Fitting an antibody to a phage tail protein, one mutation at a time

The target is a minor tail protein from Rosebushvirus, a genus of viruses that infect mycobacteria. The sequence used may be a single domain of it. The binder is an antibody Fv, made of a heavy chain (H:) and a light chain (L:). Mutations were tried singly or in pairs on the template, meaning the best design so far, and a mutant became the new template only if it came out ahead. Nothing here was tested in the lab: structures and effects on binding alike are a model's predictions, and whether any of these designs really binds is unknown.

Target sequence: MATTTTTTTTTTTTGWICQQPGHWTNDTGDHFASTRRVREGIIHSSEWMWRTTYDGVWLTNANTLADAKAAVALASDLEACRAKVQAELDHLVETGPDVPGAAALVANLRAALNGDDATLRSHAVHL

Starting design, heavy then light chain: VH: EVQLVESGGGLVQPGGSLRLSCAASGFTYSDPFMHWVRQSPGKGLEWVARINLTSGRTRYADSVKGRFTISADTSKNTAYLQMNSLRAEDTAIYYCSRNGYDPGVFLAYWGQGTLVTVSS VL: DIQMTQSPILLSASVGDRVTITCRASQDIFEQLAWYQQRTNGSPRLLIYSASNLQSGVPSRFSGSRSGTDFTLTISSLQPEDEADYYCQQNLIYPRTFGAGTKVEIK

Computed backbone of the complex, before any changes:
């Protein structure tokens, strides 16, 4: 049985496909990820970057293709996402009382650990 | 030319069913997602569902889960919204929408909408 | 779910005025916010994506900005064709959620 996409999709569940220069996709059956090299006038950057999405929602703007791929790999592993957010929370609790805004950061990380999967992914990728 | 064309709206009684279609044409990029967004009189915009046109994977808003089913015919680049057990609060203009290539995940393309009225 | 609180609900202004509409997210959404315009009997039209980027074909009098979870759409010099409803929408997580809208009227 053929679908309209099978003529271009030959990779395994772990593979990235170059759709065209500056545009890569990763469709594993469990998720669909996409990364595009774009120039954006975002608040903190006006440079070329890799706008990366996970299941049709923004994940991160990465500096390199390798970083975009790593962000997707992390996003696909919720146990790793949870461990990363927990480690940062533990570090802030232990060392952060003297850092301005630490209480707000701690609250955000605790909320992410108690939130849905998409919220957890977003926080983990941005640490 | 990029086009999204909705059809299938109409008047239906509470508890009834209706099937909406959204045909997409002119898209040359690989983003596979198609969305349904509805607009109720006086209530604004509400995201309803999306489908990955390639894989068939779906997501639904809680307000419609279990009653609405989104599906696709990949050979026709068309998505469908089967609406069952319709309620008065489902009365809305239903839009289909797709992500833009340049903005990525933001809904850059919208059809003209199809009106669904659920009334006795 | 992320709530988007939009204000004002109604704004009445004259041609040439500077118009500002605000939207507050109930949690951090980074820059993942869009602004839409909807004229009477029209479909939504994307104006601003990623908080501050102007969509292709949108006049430069429209701009967007972010301060934390507060987002602003500005029309620098209101034109008659800008009479419409305006909506913000977060795109960080599902369900994608919209503000309740701001109606902009010409005096």
């Amino acid at each position: 049985m053929a679908t309209t996409t099978t003529t271009t999709t030959t990779t395994t569940t772990t593979g990235w496909i170059c759709q065209q220069p500056g545009h890569w996709t990763n469709d594993t059956g469990d998720h669909f990820a996409s990364t595009r090299r774009v120039r954006e006038g975002i608040i903190h950057s006006s440079e070329w970057m890799w706008r990366t999405t996970y299941d049709g929602v923004w994940l991160t703007n990465a500096n390199t293709l390798a970083d975009a791929k790593a962000a997707v790999a992390l996003a696909s592993d919720l146990e790793a996402c949870r461990a990363k957010v927990q480690a940062e929370l533990d570090h802030l609790v232990e060392t952060g009382p003297d850092v301005p805004g630490a209480a707000a950061l701690v609250a955000n990380l605790r909320a992410a650990l108690n939130g849905d999967d998409a919220t957890l992914r977003s926080h983990a990728v941005h640490l | 030319e990029v086009q999204l064309v909705e059809s299938g709206g109409g008047l239906v009684q509470p508890g009834g069913s209706l099937r909406l279609s959204c045909a997409a044409s002119g898209f040359t990029y690989s983003d596979p997602f198609m969305h349904w967004v509805r607009q109720s009189p006086g209530k604004g915009l509400e995201w309803v569902a999306r489908i990955n046109l390639t894989s068939g994977r779906t997501r639904y808003a809680d307000s419609v889960k279990g009653r609405f089913t989104i599906s696709a015919d990949t050979s026709k680049n068309t998505a469908y919204l089967q609406m069952n057990s319709l309620r008065a609060e489902d009365t809305a203009i239903y839009y289909c929408s797709r992500n833009g290539y340049d903005p990525g995940v933001f809904l850059a393309y919208w059809g003209q909408g199809t009106l669904v009225t659920v009334s006795s | 779910d992320i709530q988007m609180t939009q204000s004002p609900i109604l704004l009445s202004a004259s041609v040439g005025d500077r118009v500002t509409i605000t939207c507050r997210a109930s949690q951090d959404i980074f820059e993942q916010l869009a602004w839409y315009q909807q004229r009477t009997n029209g479909s939504p039209r994307l104006l601003i994506y990623s908080a501050s980027n102007l969509q292709s074909g949108v006049p430069s009098r429209f701009s967007g900005s972010r301060s934390g979870t507060d987002f602003t759409l500005t029309i620098s010099s209101l034109q008659p064709e800008d009479e419409a409803d305006y909506y913000c929408q977060q795109n960080l997580i599902y369900p994608r959620t919209f503000g309740a809208g701001t109606k902009v009227e010409i005096k």

Residues are numbered sequentially along each chain, not by an antibody scheme. The target's site combines strands, loops and helices. Trp58, Val57 and Phe32 offer greasy and aromatic surface, Arg36 and Arg51 bring positive charge, and Asp27 and Asp55 bring negative charge. A helical edge includes Ala118, Ser122 and His126. In the starting model, the heavy chain covered Phe32, the arginines and the loop at Asp55 and Gly56, while the light chain sat over Trp58 and the helices.

The first mutant carried H:G104M, in the third heavy-chain loop (CDR-H3). Gly104 made only marginal contact with the target's Arg51. Predicted binding was reduced, and the template stayed as it was. The model gave no reliable placement for Met104, so the contacts do not explain the result.

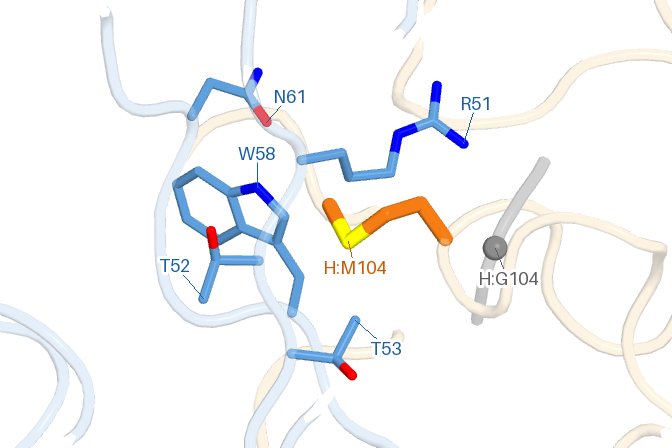
H:G104M laid onto the template's pose, with the old residue in gray, the new side chain in orange and target residues including Arg51, Thr53 and Trp58 in blue. Throughout, dashed lines are the polar contacts of just the one model drawn; some don't hold up in repeat predictions, and the text doesn't count them.

Next came L:Q32Y, in CDR-L1. Gln32 lay against the target's Trp58. The mutation was predicted to weaken binding, so Gln32 was kept. Tyr32 had no dependable position in the model; its larger ring may have been hard to fit where Gln had been.

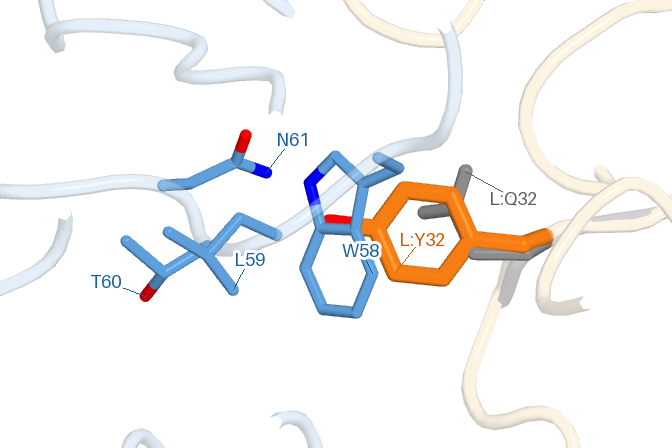
L:Q32Y laid onto the template's pose, near the target's Trp58, Leu59 and Asn61.

The following mutant paired H:T54N, in CDR-H2, with L:Q32M. Thr54 had no lasting contact with the target, while Gln32 still rested on Trp58. The pair came out behind in the prediction and was dropped. Neither new side chain was placed with confidence, and the two effects cannot be separated.

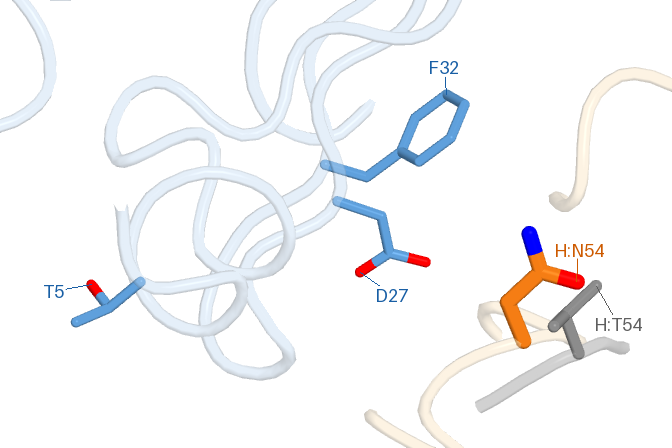
H:T54N, with the target's Thr5, Asp27 and Phe32.

H:V105T and L:Y94W were then made together. H:Val105, in CDR-H3, touched the target's Thr53 and Val57, and L:Tyr94, in CDR-L3, also met Val57. The predicted effect was negative, and the template was unchanged. The new contacts were too uncertain to read. Thr is more polar than Val, which may suit this greasy patch less well, but the Trp could equally be responsible.

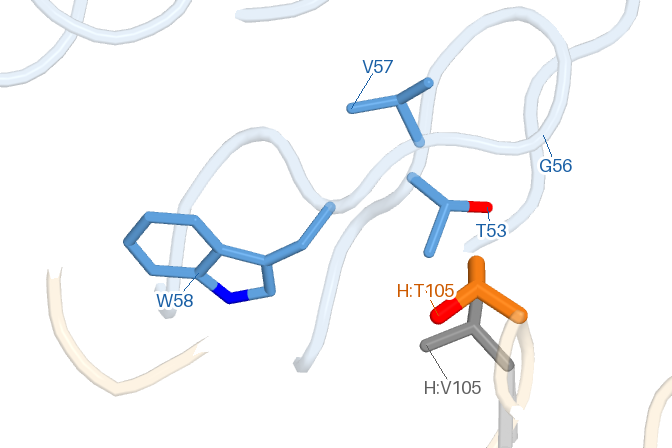
H:V105T, beside the target's Thr53, Val57 and Trp58.

H:S30K changed a CDR-H1 residue that sat against the target's Gln19. Predicted binding was reduced, and Ser30 stayed. Lys30 could not be placed reliably. A possible reason is that a long, charged side chain was a poor substitute for a small one here.

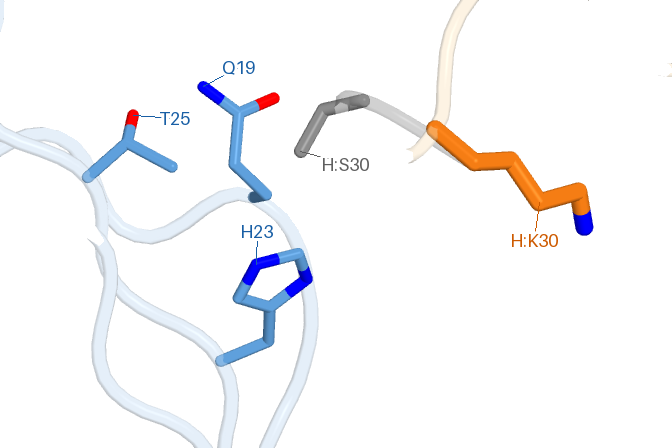
H:S30K laid onto the template's pose, near the target's Gln19, His23 and Thr25.

L:N91M tested a CDR-L3 position where Asn91 only grazed the target's Val57 and Trp58. This mutant, too, was predicted to bind less well, so Asn91 remained. Although Met is greasier and might seem suited to Trp58, the model found no trustworthy position for it, and the cause is unclear.

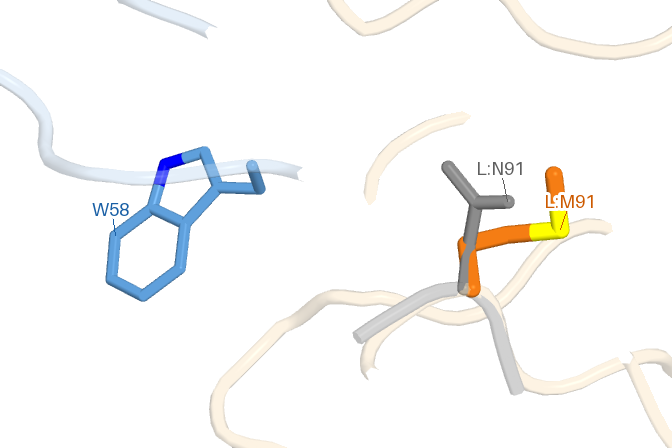
L:N91M, facing the target's Trp58.

H:T54I returned to CDR-H2, this time alone. Thr54 still had no steady partner on the target. The mutation was predicted to weaken binding and was not carried forward. Ile54's position was also unsettled. With no contact lost, the interface offers no explanation.

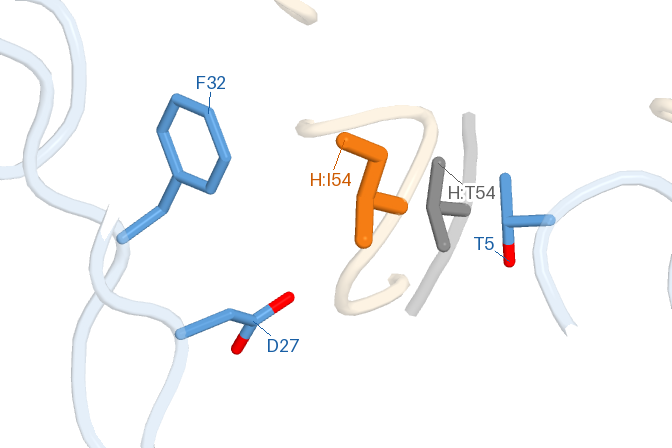
H:T54I laid onto the template's pose, with the target's Thr5, Asp27 and Phe32.

The next mutant joined H:F33Y, in CDR-H1, to H:P103D, in CDR-H3. Phe33 lay against the target's Phe32, Asp55 and Gly56, and Pro103 made a hydrogen bond through its backbone to Arg51. The pair came out ahead in the prediction, and both mutations entered the template. Tyr33 kept its contact with Phe32 and Gly56 and added a side-chain hydrogen bond to the backbone of Gly56. Asp103 now only brushed Arg51. H:Tyr101 lost its packing against Arg36 and H:Val105 its contact with Val57, while L:Ile93 gained Asp116. The hydroxyl that Tyr adds probably helped, but the pair was never split.

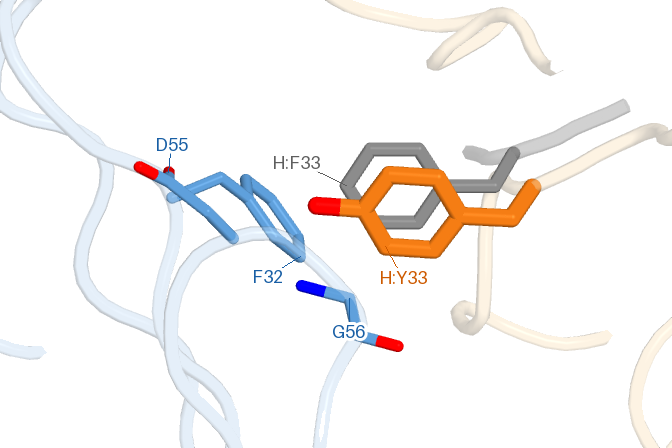
H:F33Y, against the target's Phe32, Asp55 and Gly56.

H:D31G and L:Y94F followed. H:Asp31, in CDR-H1, lightly touched the target's Arg36, and L:Tyr94 still covered Val57. Predicted binding was greatly reduced, and both original residues stayed. The model was unsure of the new contacts. Gly31 removes a negative charge near a positive one, and Phe94 removes a hydroxyl; either loss, or both, could have contributed.

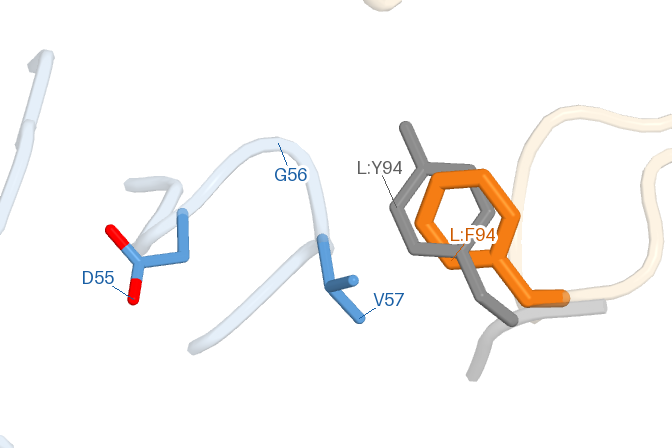
L:Y94F, near the target's Asp55, Gly56 and Val57.

H:G104L was then combined with L:P95S. In the current template, H:Gly104 just reached the target's Thr53, and L:Pro95, in CDR-L3, had no steady contact. The predicted effect was strongly positive, and both mutations were carried forward. Leu104 settled against Arg36, and H:Tyr101 regained its packing there along with a side-chain hydrogen bond to the same arginine. Ser95 still had no lasting partner. Leu's added greasy bulk is the likelier source of the gain, though the pairing leaves that unproven. Met104 had fared worse, but in an earlier template.

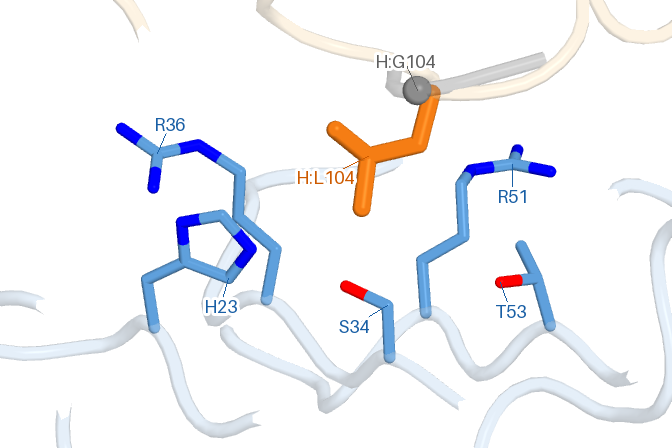
H:G104L, with the target's His23, Arg36, Arg51 and Thr53.

In L:I93V with L:R96Q, both changes fell in CDR-L3. Ile93 touched the target's Asp116 and Ala118, and Arg96 had slight contact with Gly56 and Val57. Predicted binding was essentially unchanged, so the template stood. Val93 kept both of Ile93's contacts, as its similar shape would suggest, while Gln96 held none steadily. On the heavy chain, Tyr33 gained Asp55 and Leu104 gained Thr53, which may have offset the loss.

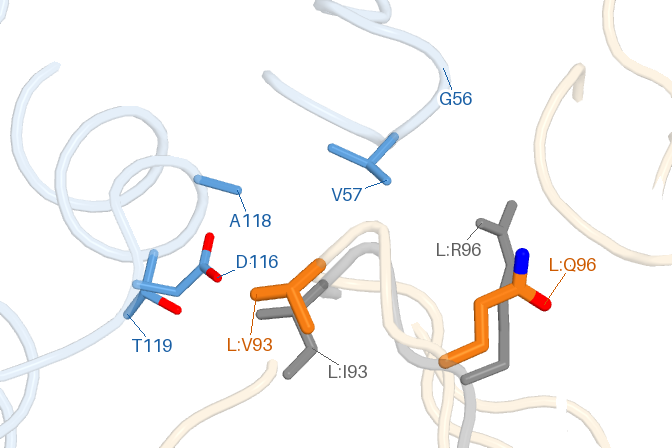
L:I93V and L:R96Q, around the target's Gly56, Val57, Asp116 and Ala118.

H:Y101V and L:F30Y came next. H:Tyr101 met the target's Arg36 through packing and through hydrogen bonds from both backbone and side chain. L:Phe30, in CDR-L1, lay against Trp58, Ser122, His123 and His126. The mutant was predicted to bind less well and was set aside. Val101 only skimmed Arg36, while Tyr30 kept all its partners except Ser122. The larger visible loss was at Arg36, where Val has no polar group to offer, but the two mutations were not tested apart.

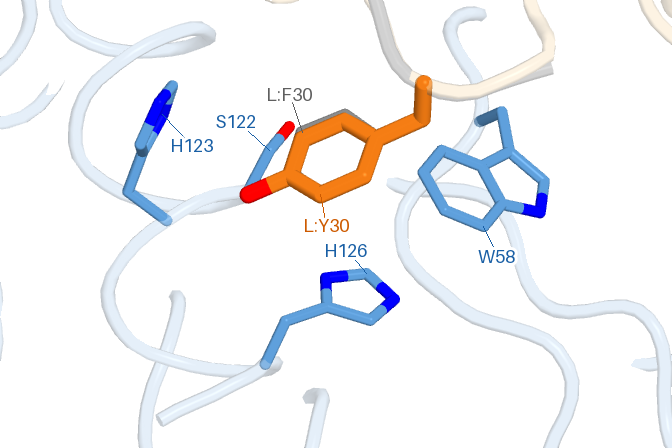
L:F30Y, beside the target's Trp58, Ser122, His123 and His126.

H:T54N was tried again, now with H:D102S in CDR-H3. Thr54 lightly touched the target's Asp27, and Asp102 made slight contact with Val38 and Arg51. The prediction showed no real difference, and neither mutation was kept. Asn54 still just reached Asp27, and Ser102 had only glancing contacts, with Arg36, Val38, Glu40 and Arg51. Weak contacts had replaced weak contacts.

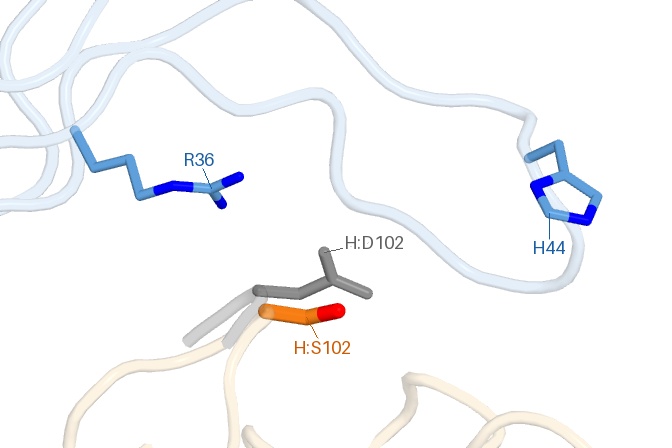
H:D102S, near the target's Arg36 and His44.

H:L53Y and H:G56F placed two aromatic rings in CDR-H2, where neither original residue had a steady target contact. Predicted binding was about level with the template, which was retained. Neither ring found a lasting partner on the target, which fits the flat result. H:Val105 did gain contact with Trp58.

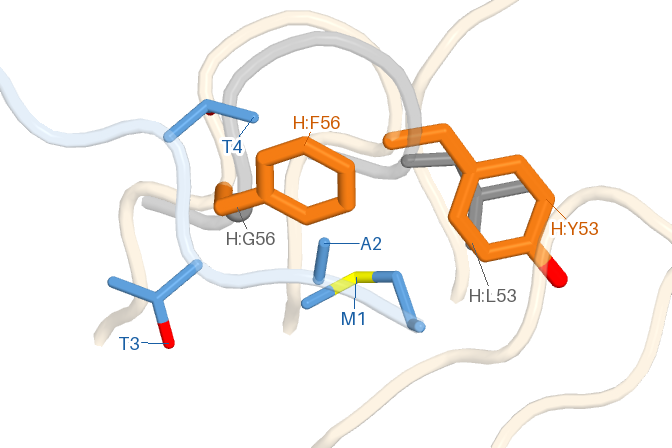
H:L53Y and H:G56F, with the target's Met1, Ala2, Thr3 and Thr4.

L:I93G, made alone, removed the side chain that rested on the target's Asp116 and Ala118. Binding was predicted to strengthen, and Gly93 joined the template. It made only faint contacts, with Val57, Asp116, Ala118 and Thr119. Elsewhere, L:Gln27 now met Ala111, and L:Asp28 formed backbone hydrogen bonds to Asn108 and His123. Losing the bulk at 93 may have let the light chain sit better against the helices.

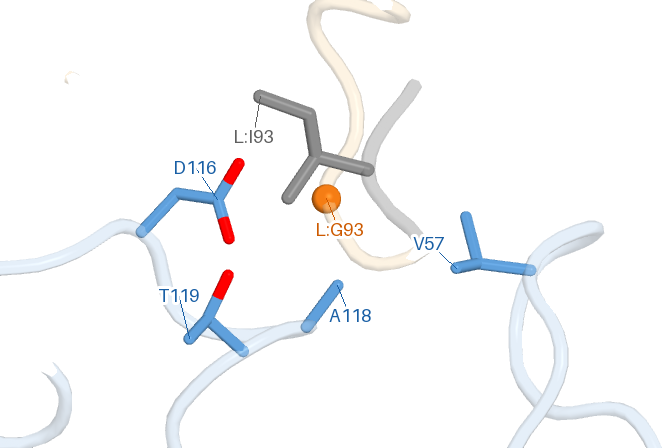
L:I93G, near the target's Val57, Asp116, Ala118 and Thr119.

That last mutant was the best design overall, predicted to bind far better than the start. It carries H:F33Y, H:P103D, H:G104L, L:P95S and L:I93G.

Final design, heavy then light chain: VH: EVQLVESGGGLVQPGGSLRLSCAASGFTYSDPYMHWVRQSPGKGLEWVARINLTSGRTRYADSVKGRFTISADTSKNTAYLQMNSLRAEDTAIYYCSRNGYDDLVFLAYWGQGTLVTVSS VL: DIQMTQSPILLSASVGDRVTITCRASQDIFEQLAWYQQRTNGSPRLLIYSASNLQSGVPSRFSGSRSGTDFTLTISSLQPEDEADYYCQQNLGYSRTFGAGTKVEIK

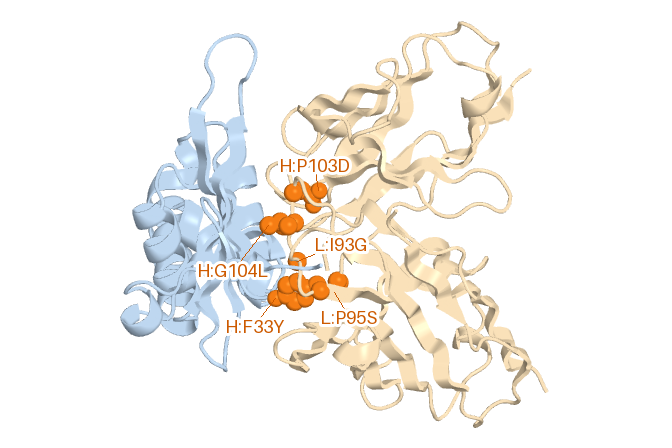
The whole final complex, with the target pale blue, the binder pale orange and the side chains that differ from the start shown as orange spheres.

What does this target want from a binder? On the heavy chain, the predictions favor an aromatic residue with a hydroxyl at 33, over Phe32 and Gly56, and a greasy Leu at 104, against Arg36, though each arrived with a partner mutation. Tyr101 looks worth keeping for Arg36, and Val105 for Thr53 and Trp58. Arg50, Arg57 and Arg59 form salt bridges with Asp55 or Asp27 in the final model; they were never varied, so their importance is inferred from contacts alone.

On the light chain, Tyr94 is the busiest residue, with hydrogen bonds to Asp55 and Arg121, and both mutants that replaced it, with Trp or Phe, fell behind, each alongside a second change. Gln32 is best left on Trp58, Phe30 suits the surface of Trp58 and the histidines, and position 93 favors something very small.

The predictions advise against Lys at H:30 and Met at L:91. They show no gain from changing H:Thr54, or from adding aromatic bulk at H:53 and H:56, where it finds nothing on the target to hold.